Tuning a nanobody against a HigA family antidote protein

How does a binder cover a surface on which leucine, proline and phenylalanine lie among charged side chains? It must shield the oily groups from water without burying a charge that has no partner. That is the problem posed by this largely helical site on a HigA family addiction module antidote protein from Chloroflexota.

Target sequence: MATEVFESGPVDAPVHPGEILGEELEARGLSPRELALQMGRPARAIVEIVRCRRAISPTTALDLERVLGVPARLWMNLQAFYSLDMARLRRENTA

Starting nanobody: EVQLVESGGGVVQPGGSLRLSCVASRIIYSRDLMAWYRQTPGNQRDWLATIFEDNETVYADSVKGRFTVSRDNAKNTVYLQMNSLRPEDTALYYCRDLRRSYWGQGTLVTVSS

Folding the sequences together gives this model.
Amino acid sequence: MATEVFESGPVDAPVHPGEILGEELEARGLSPRELALQMGRPARAIVEIVRCRRAISPTTALDLERVLGVPARLWMNLQAFYSLDMARLRRENTA
Amino acid sequence: EVQLVESGGGVVQPGGSLRLSCVASRIIYSRDLMAWYRQTPGNQRDWLATIFEDNETVYADSVKGRFTVSRDNAKNTVYLQMNSLRPEDTALYYCRDLRRSYWGQGTLVTVSS
């Protein structure tokens, strides 16, 4: 099936995957600490992701899928777009 | 600016079907992640489904098998086909550009006898 591909529009405020994770936790009434316990991960690691200070690694994405039922592919795609958009912004701001 | 406009909401009986549309009015995001959410009064918005750049889709357990997301890039439109609707599906439905966190204004779906 042919899919027409267009250039992405400008991104001036890229969304960190931690924002999406934080929203999901709020919707479930689950704290980052509770999530970390279920994942078997240090609470600090999850808190830093939710505060948008830590990237989601493939291992973390798989744990999120296991615990939340949200596919790892979604987390990895969110992270990849964020990283790319931030890199483009840094190049535009090099003066 | 980017505008996302949902439409297709309405009143339907249990077991019925509706198709929602989300049109992007200014920028084509054919490679962006587009998602559907819904919100009931007094609650946070619940993620329902995401469509990826290659048209693969993922769904929340609560709607898997009943809801289907698709996209028509020529029309800058993402669809949500909702089947076997239940009263608990009554909500304001939003589309979202996950890359930029833009939201539409929502379209109301009411499922009642």

All structures and effects on binding are computed by a model, not measured. Residues are numbered sequentially along each chain, not by an antibody scheme. Each step mutates the nanobody's parent sequence, meaning the best design so far, and is compared with it.

1. R96S shortens a CDR3 arginine that forms a salt bridge with target E23. The mutation is predicted to be very harmful, and the model can no longer place the nanobody with confidence. Serine has neither the charge nor the reach of arginine, so losing the bridge is the likely cause.

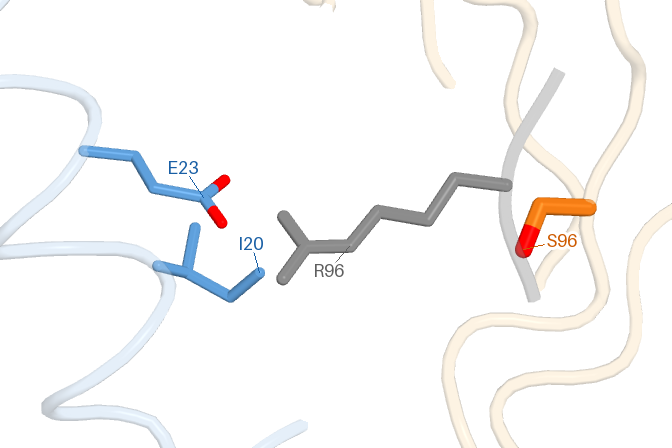
R96S near target I20 and E23, with the old side chain in gray, the new one in orange and target residues in blue. Throughout, dashed lines are the polar contacts of just the one model drawn; the text follows the consensus of the predictions, so the two can differ.

2. L33E puts a carboxylate in place of a CDR1 leucine that rests against target N77, L78 and F81. By the model, this variant is far less likely to bind. No reliable binding mode emerges, probably because a charge is costly to bury in this mostly nonpolar patch.

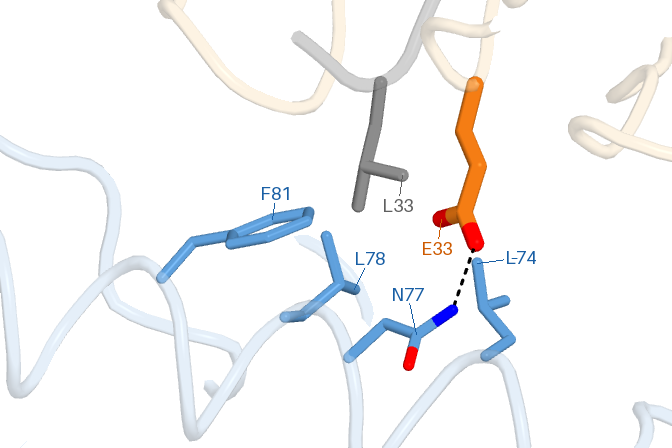
L33E beside target L74, N77, L78 and F81.

3. L98M exchanges a CDR3 leucine, in contact with target L78, for methionine. The change is predicted to be helpful and joins the parent sequence. M98 meets target I20 and L74, although binder R99 loses a backbone hydrogen bond to target V15. The longer, unbranched chain may fit better between these hydrophobic residues.

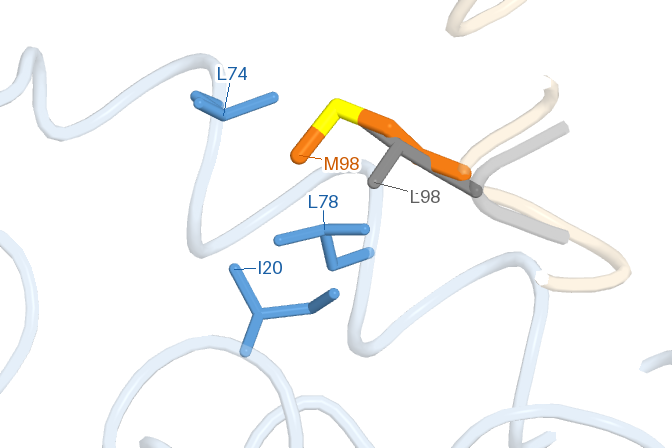
L98M among target I20, L74 and L78.

4. R31K, T50I and D54H come together. R31 in CDR1 has no lasting contact, while in CDR2, T50 touches target L74 and D54 forms a salt bridge with target R73. The combination is predicted to be very harmful. The nanobody shifts, I50 only grazes target L74, and K31 and H54 find no steady partner. The lost bridge is a plausible cause, but the effects cannot be separated.

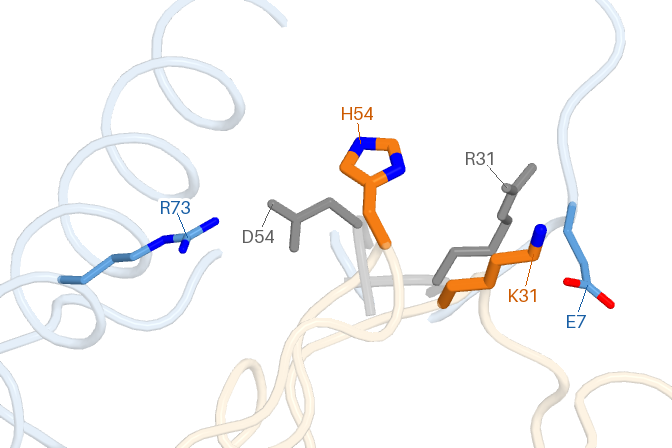
R31K and D54H with target E7 and R73.

5. D32Y, L33G and R96Y alter an aspartate that brushes target F81, the leucine against target N77, L78 and F81, and the arginine paired with target E23. Binding becomes much less likely, by the model, and no dependable structure results. Removing both a hydrophobic contact and a salt bridge could explain this.

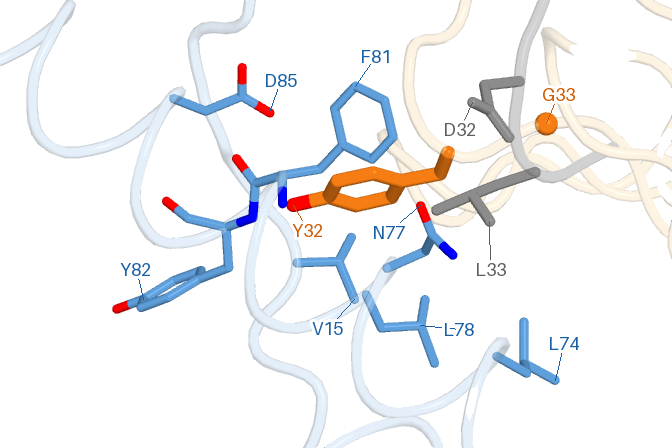
D32Y and L33G laid onto the parent's pose, near target residues including N77, L78 and F81.

6. L33W brings a large aromatic side chain to where leucine meets target N77, L78 and F81. It is predicted to be strongly harmful, leaving the nanobody's placement uncertain. Since glutamate also fares badly here, the position seems to depend on size and shape as well as hydrophobicity.

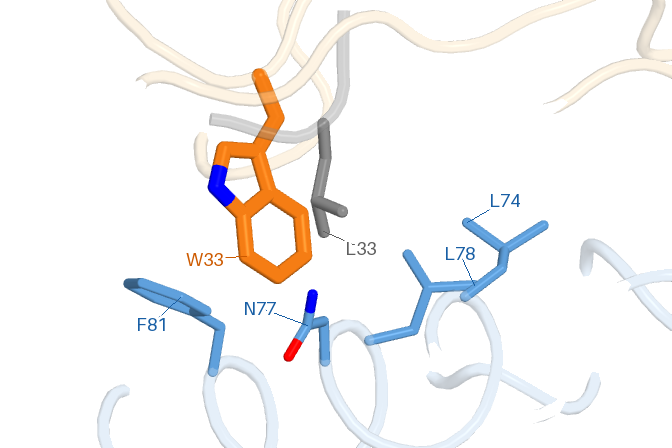
L33W beside target L74, N77, L78 and F81.

7. R31Y replaces the CDR1 arginine that has no steady partner on the target. The mutation is predicted to be harmless but brings no gain, so the parent sequence stays. Y31 makes no lasting contact either, which may explain the tolerance, though binder I28 loses touch with target F6.

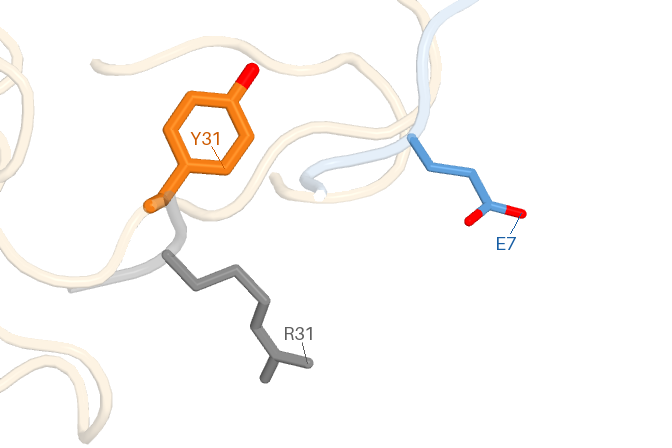
R31Y with target E7.

8. D32A, F52N and R96N change all three CDRs. D32 lightly touches target F81, F52 lies against target R73, L74 and N77, and R96 pairs with target E23. By the model, the variant is far less likely to bind, and it has no trustworthy pose. Step 1 suggests that losing R96 could be enough, so little can be concluded about the other two mutations.

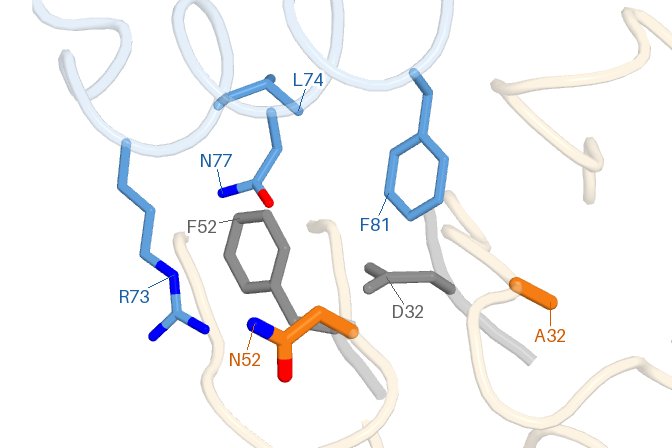
F52N and D32A laid onto the parent's pose, with target R73, L74, N77 and F81.

9. T50Y enlarges the CDR2 threonine that touches target L74. This design is more likely to bind, by the model, and becomes the parent sequence. Y50 spans target P71 and L74, so its ring probably covers more nonpolar surface. Other contacts adjust: binder L33 trades target N77 for L74, binder W47 leaves that leucine, and binder S101 reaches target V15.

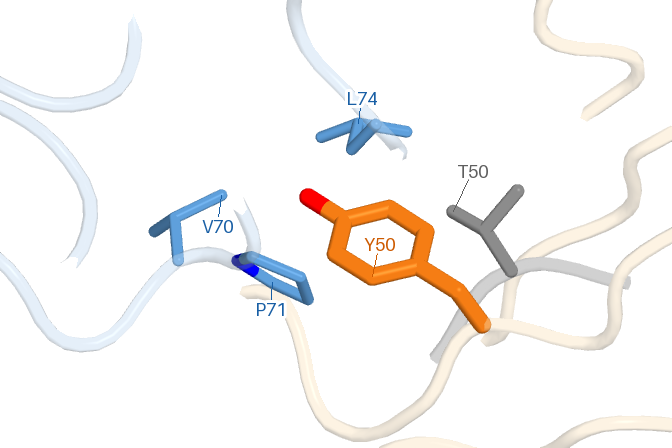
T50Y beside target V70, P71 and L74.

10. Y29F removes the hydroxyl from a CDR1 tyrosine lying against target V5 and F6. The mutation is predicted to be very harmful. F29 holds no steady contact, binder L33 loses target F81 and binder Y50 loses target P71, despite a new salt bridge from binder R31 to target E7. The contacts do not explain why one hydroxyl has such wide effects.

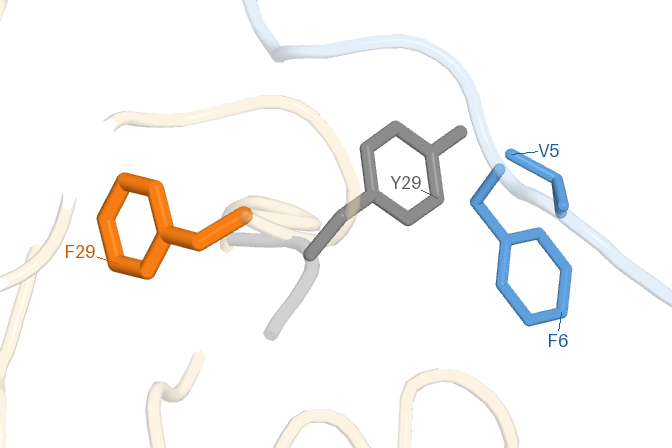
Y29F with target V5 and F6.

11. L33Y places tyrosine where leucine now contacts target L74 and F81. The model finds binding much less likely. Y33 keeps both contacts and adds a hydrogen bond to target N77, but the nanobody moves, separating its Y29 from target F6 and its Q44 from target A27. Making room for the ring appears to cost more than the local gain is worth.

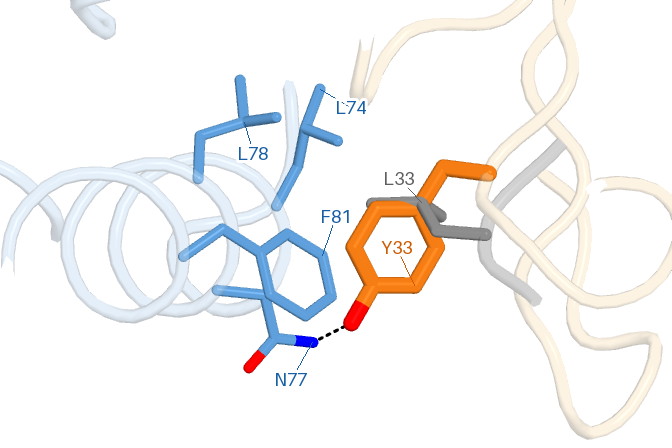
L33Y beside target L74, N77, L78 and F81.

12. I28P, F52Y and V58D are made at once. I28 in CDR1 now has no steady contact, while in CDR2, F52 touches target R73 and L74, and V58 touches target P71. The set is predicted to be helpful, and all three enter the parent sequence. Y52 adds target N77, D58 stays against target P71, and P28 remains without a partner. Binder E56 gains contact with target R73 as binder Y29 loses target V5. A better CDR2 fit may be responsible, but no single mutation can take the credit.

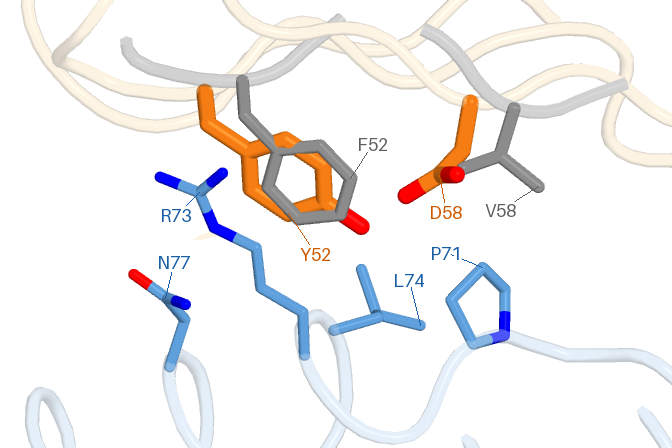
F52Y and V58D with target P71, R73, L74 and N77.

13. R99Y replaces a CDR3 arginine that lies on target F81 and pairs with target D85, close to the like charge of target R88. The variant is about as likely to bind, by the model, and is not kept. In a shifted pose, Y99 contacts target N77, L78 and F81 and makes a backbone hydrogen bond to target V15, while binder L33 loses target F81. New packing and relief from repulsion may roughly offset the lost salt bridge.

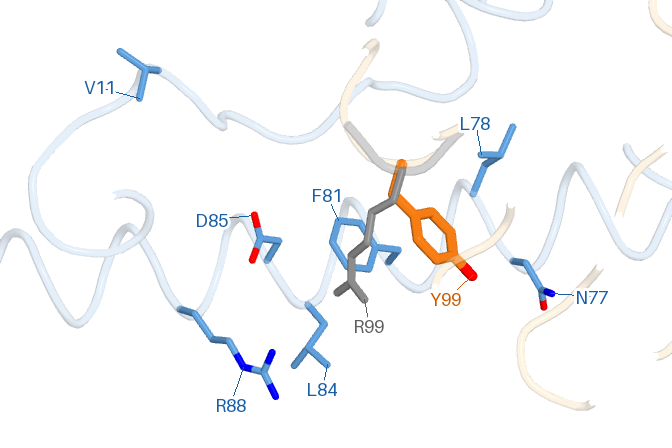
R99Y amid target residues including N77, L78, F81, D85 and R88.

14. Y29K substitutes lysine for a tyrosine that by now only skims target S8. It is predicted to be harmless, with no advantage, and the parent sequence is unchanged. K29 touches target F6 and E7, making a backbone hydrogen bond to the first and a salt bridge to the second. Bonds to this possibly flexible end of the target may be worth little. The contrast with step 10 may reflect how little Y29 touches in this parent.

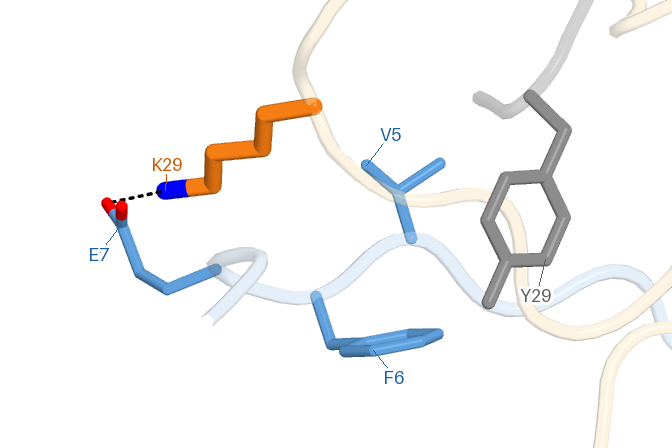
Y29K with target V5, F6 and E7, the parent laid onto the new pose.

15. P28T, Y50R and Y52D replace a proline with no steady contact and the two tyrosines that together cover target P71, R73, L74 and N77. The trio is predicted to be severely harmful, and the model settles on no convincing complex. Exchanging two rings for charges around target L74 is the likeliest reason, though none of these mutations is tested alone.

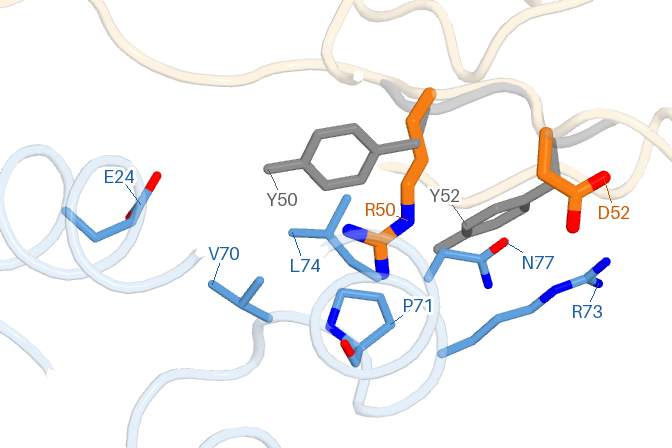
Y50R and Y52D laid onto the parent's pose, near target residues including P71, R73, L74 and N77.

16. R31G strips the side chain from a position that still lacks a steady target contact. Binding is about equally likely, by the model, so the parent sequence stands. G31 has no lasting contact either, and the pose shifts, with binder L33 gaining target L78 and binder S101 losing target V15. As in step 7, the arginine seems dispensable.

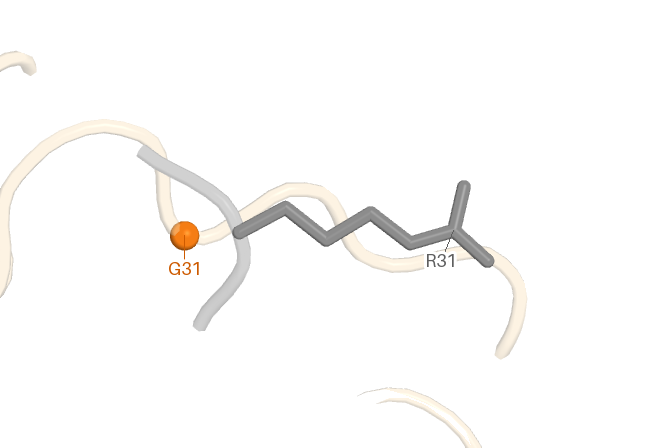
R31G, with no target residue close enough to be drawn.

The best design comes from step 12 and carries I28P, T50Y, F52Y, V58D and L98M. By the model, it is far more likely to bind than the starting nanobody, and its interface is predicted with confidence.

Final nanobody: EVQLVESGGGVVQPGGSLRLSCVASRIPYSRDLMAWYRQTPGNQRDWLAYIYEDNETDYADSVKGRFTVSRDNAKNTVYLQMNSLRPEDTALYYCRDMRRSYWGQGTLVTVSS

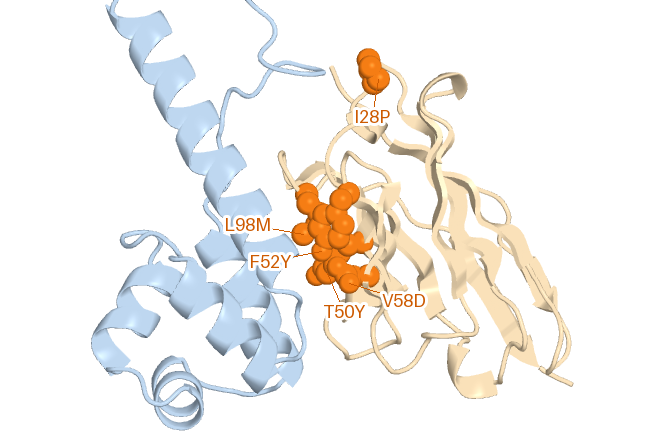
The final complex, with the target in pale blue, the nanobody in pale orange and the side chains that differ from the start as orange spheres.

For this target, the predictions favor closely fitted nonpolar contacts flanked by paired charges. Binder position 33, facing target L74 and F81, does best with leucine among the residues tried. Methionine is preferred to leucine at binder 98, against target I20, and tyrosine to threonine at binder 50, over target P71 and L74. An aromatic ring at binder 52 appears to suit target R73, L74 and N77, though that evidence comes from combined mutations. Framework Q44 and W47 also touch the target but are untested.

Among the charges, the predictions most clearly favor binder R96 opposite target E23 and, less certainly, binder D54 opposite target R73. Binder position 31 tolerates very different residues, position 99 accepts tyrosine as well as arginine, and position 29 needs checking in each new parent. The changes to avoid, by the model, are an acid or a bulky ring at binder 33, loss of the arginine at 96 and, probably, charges in place of the rings at 50 and 52.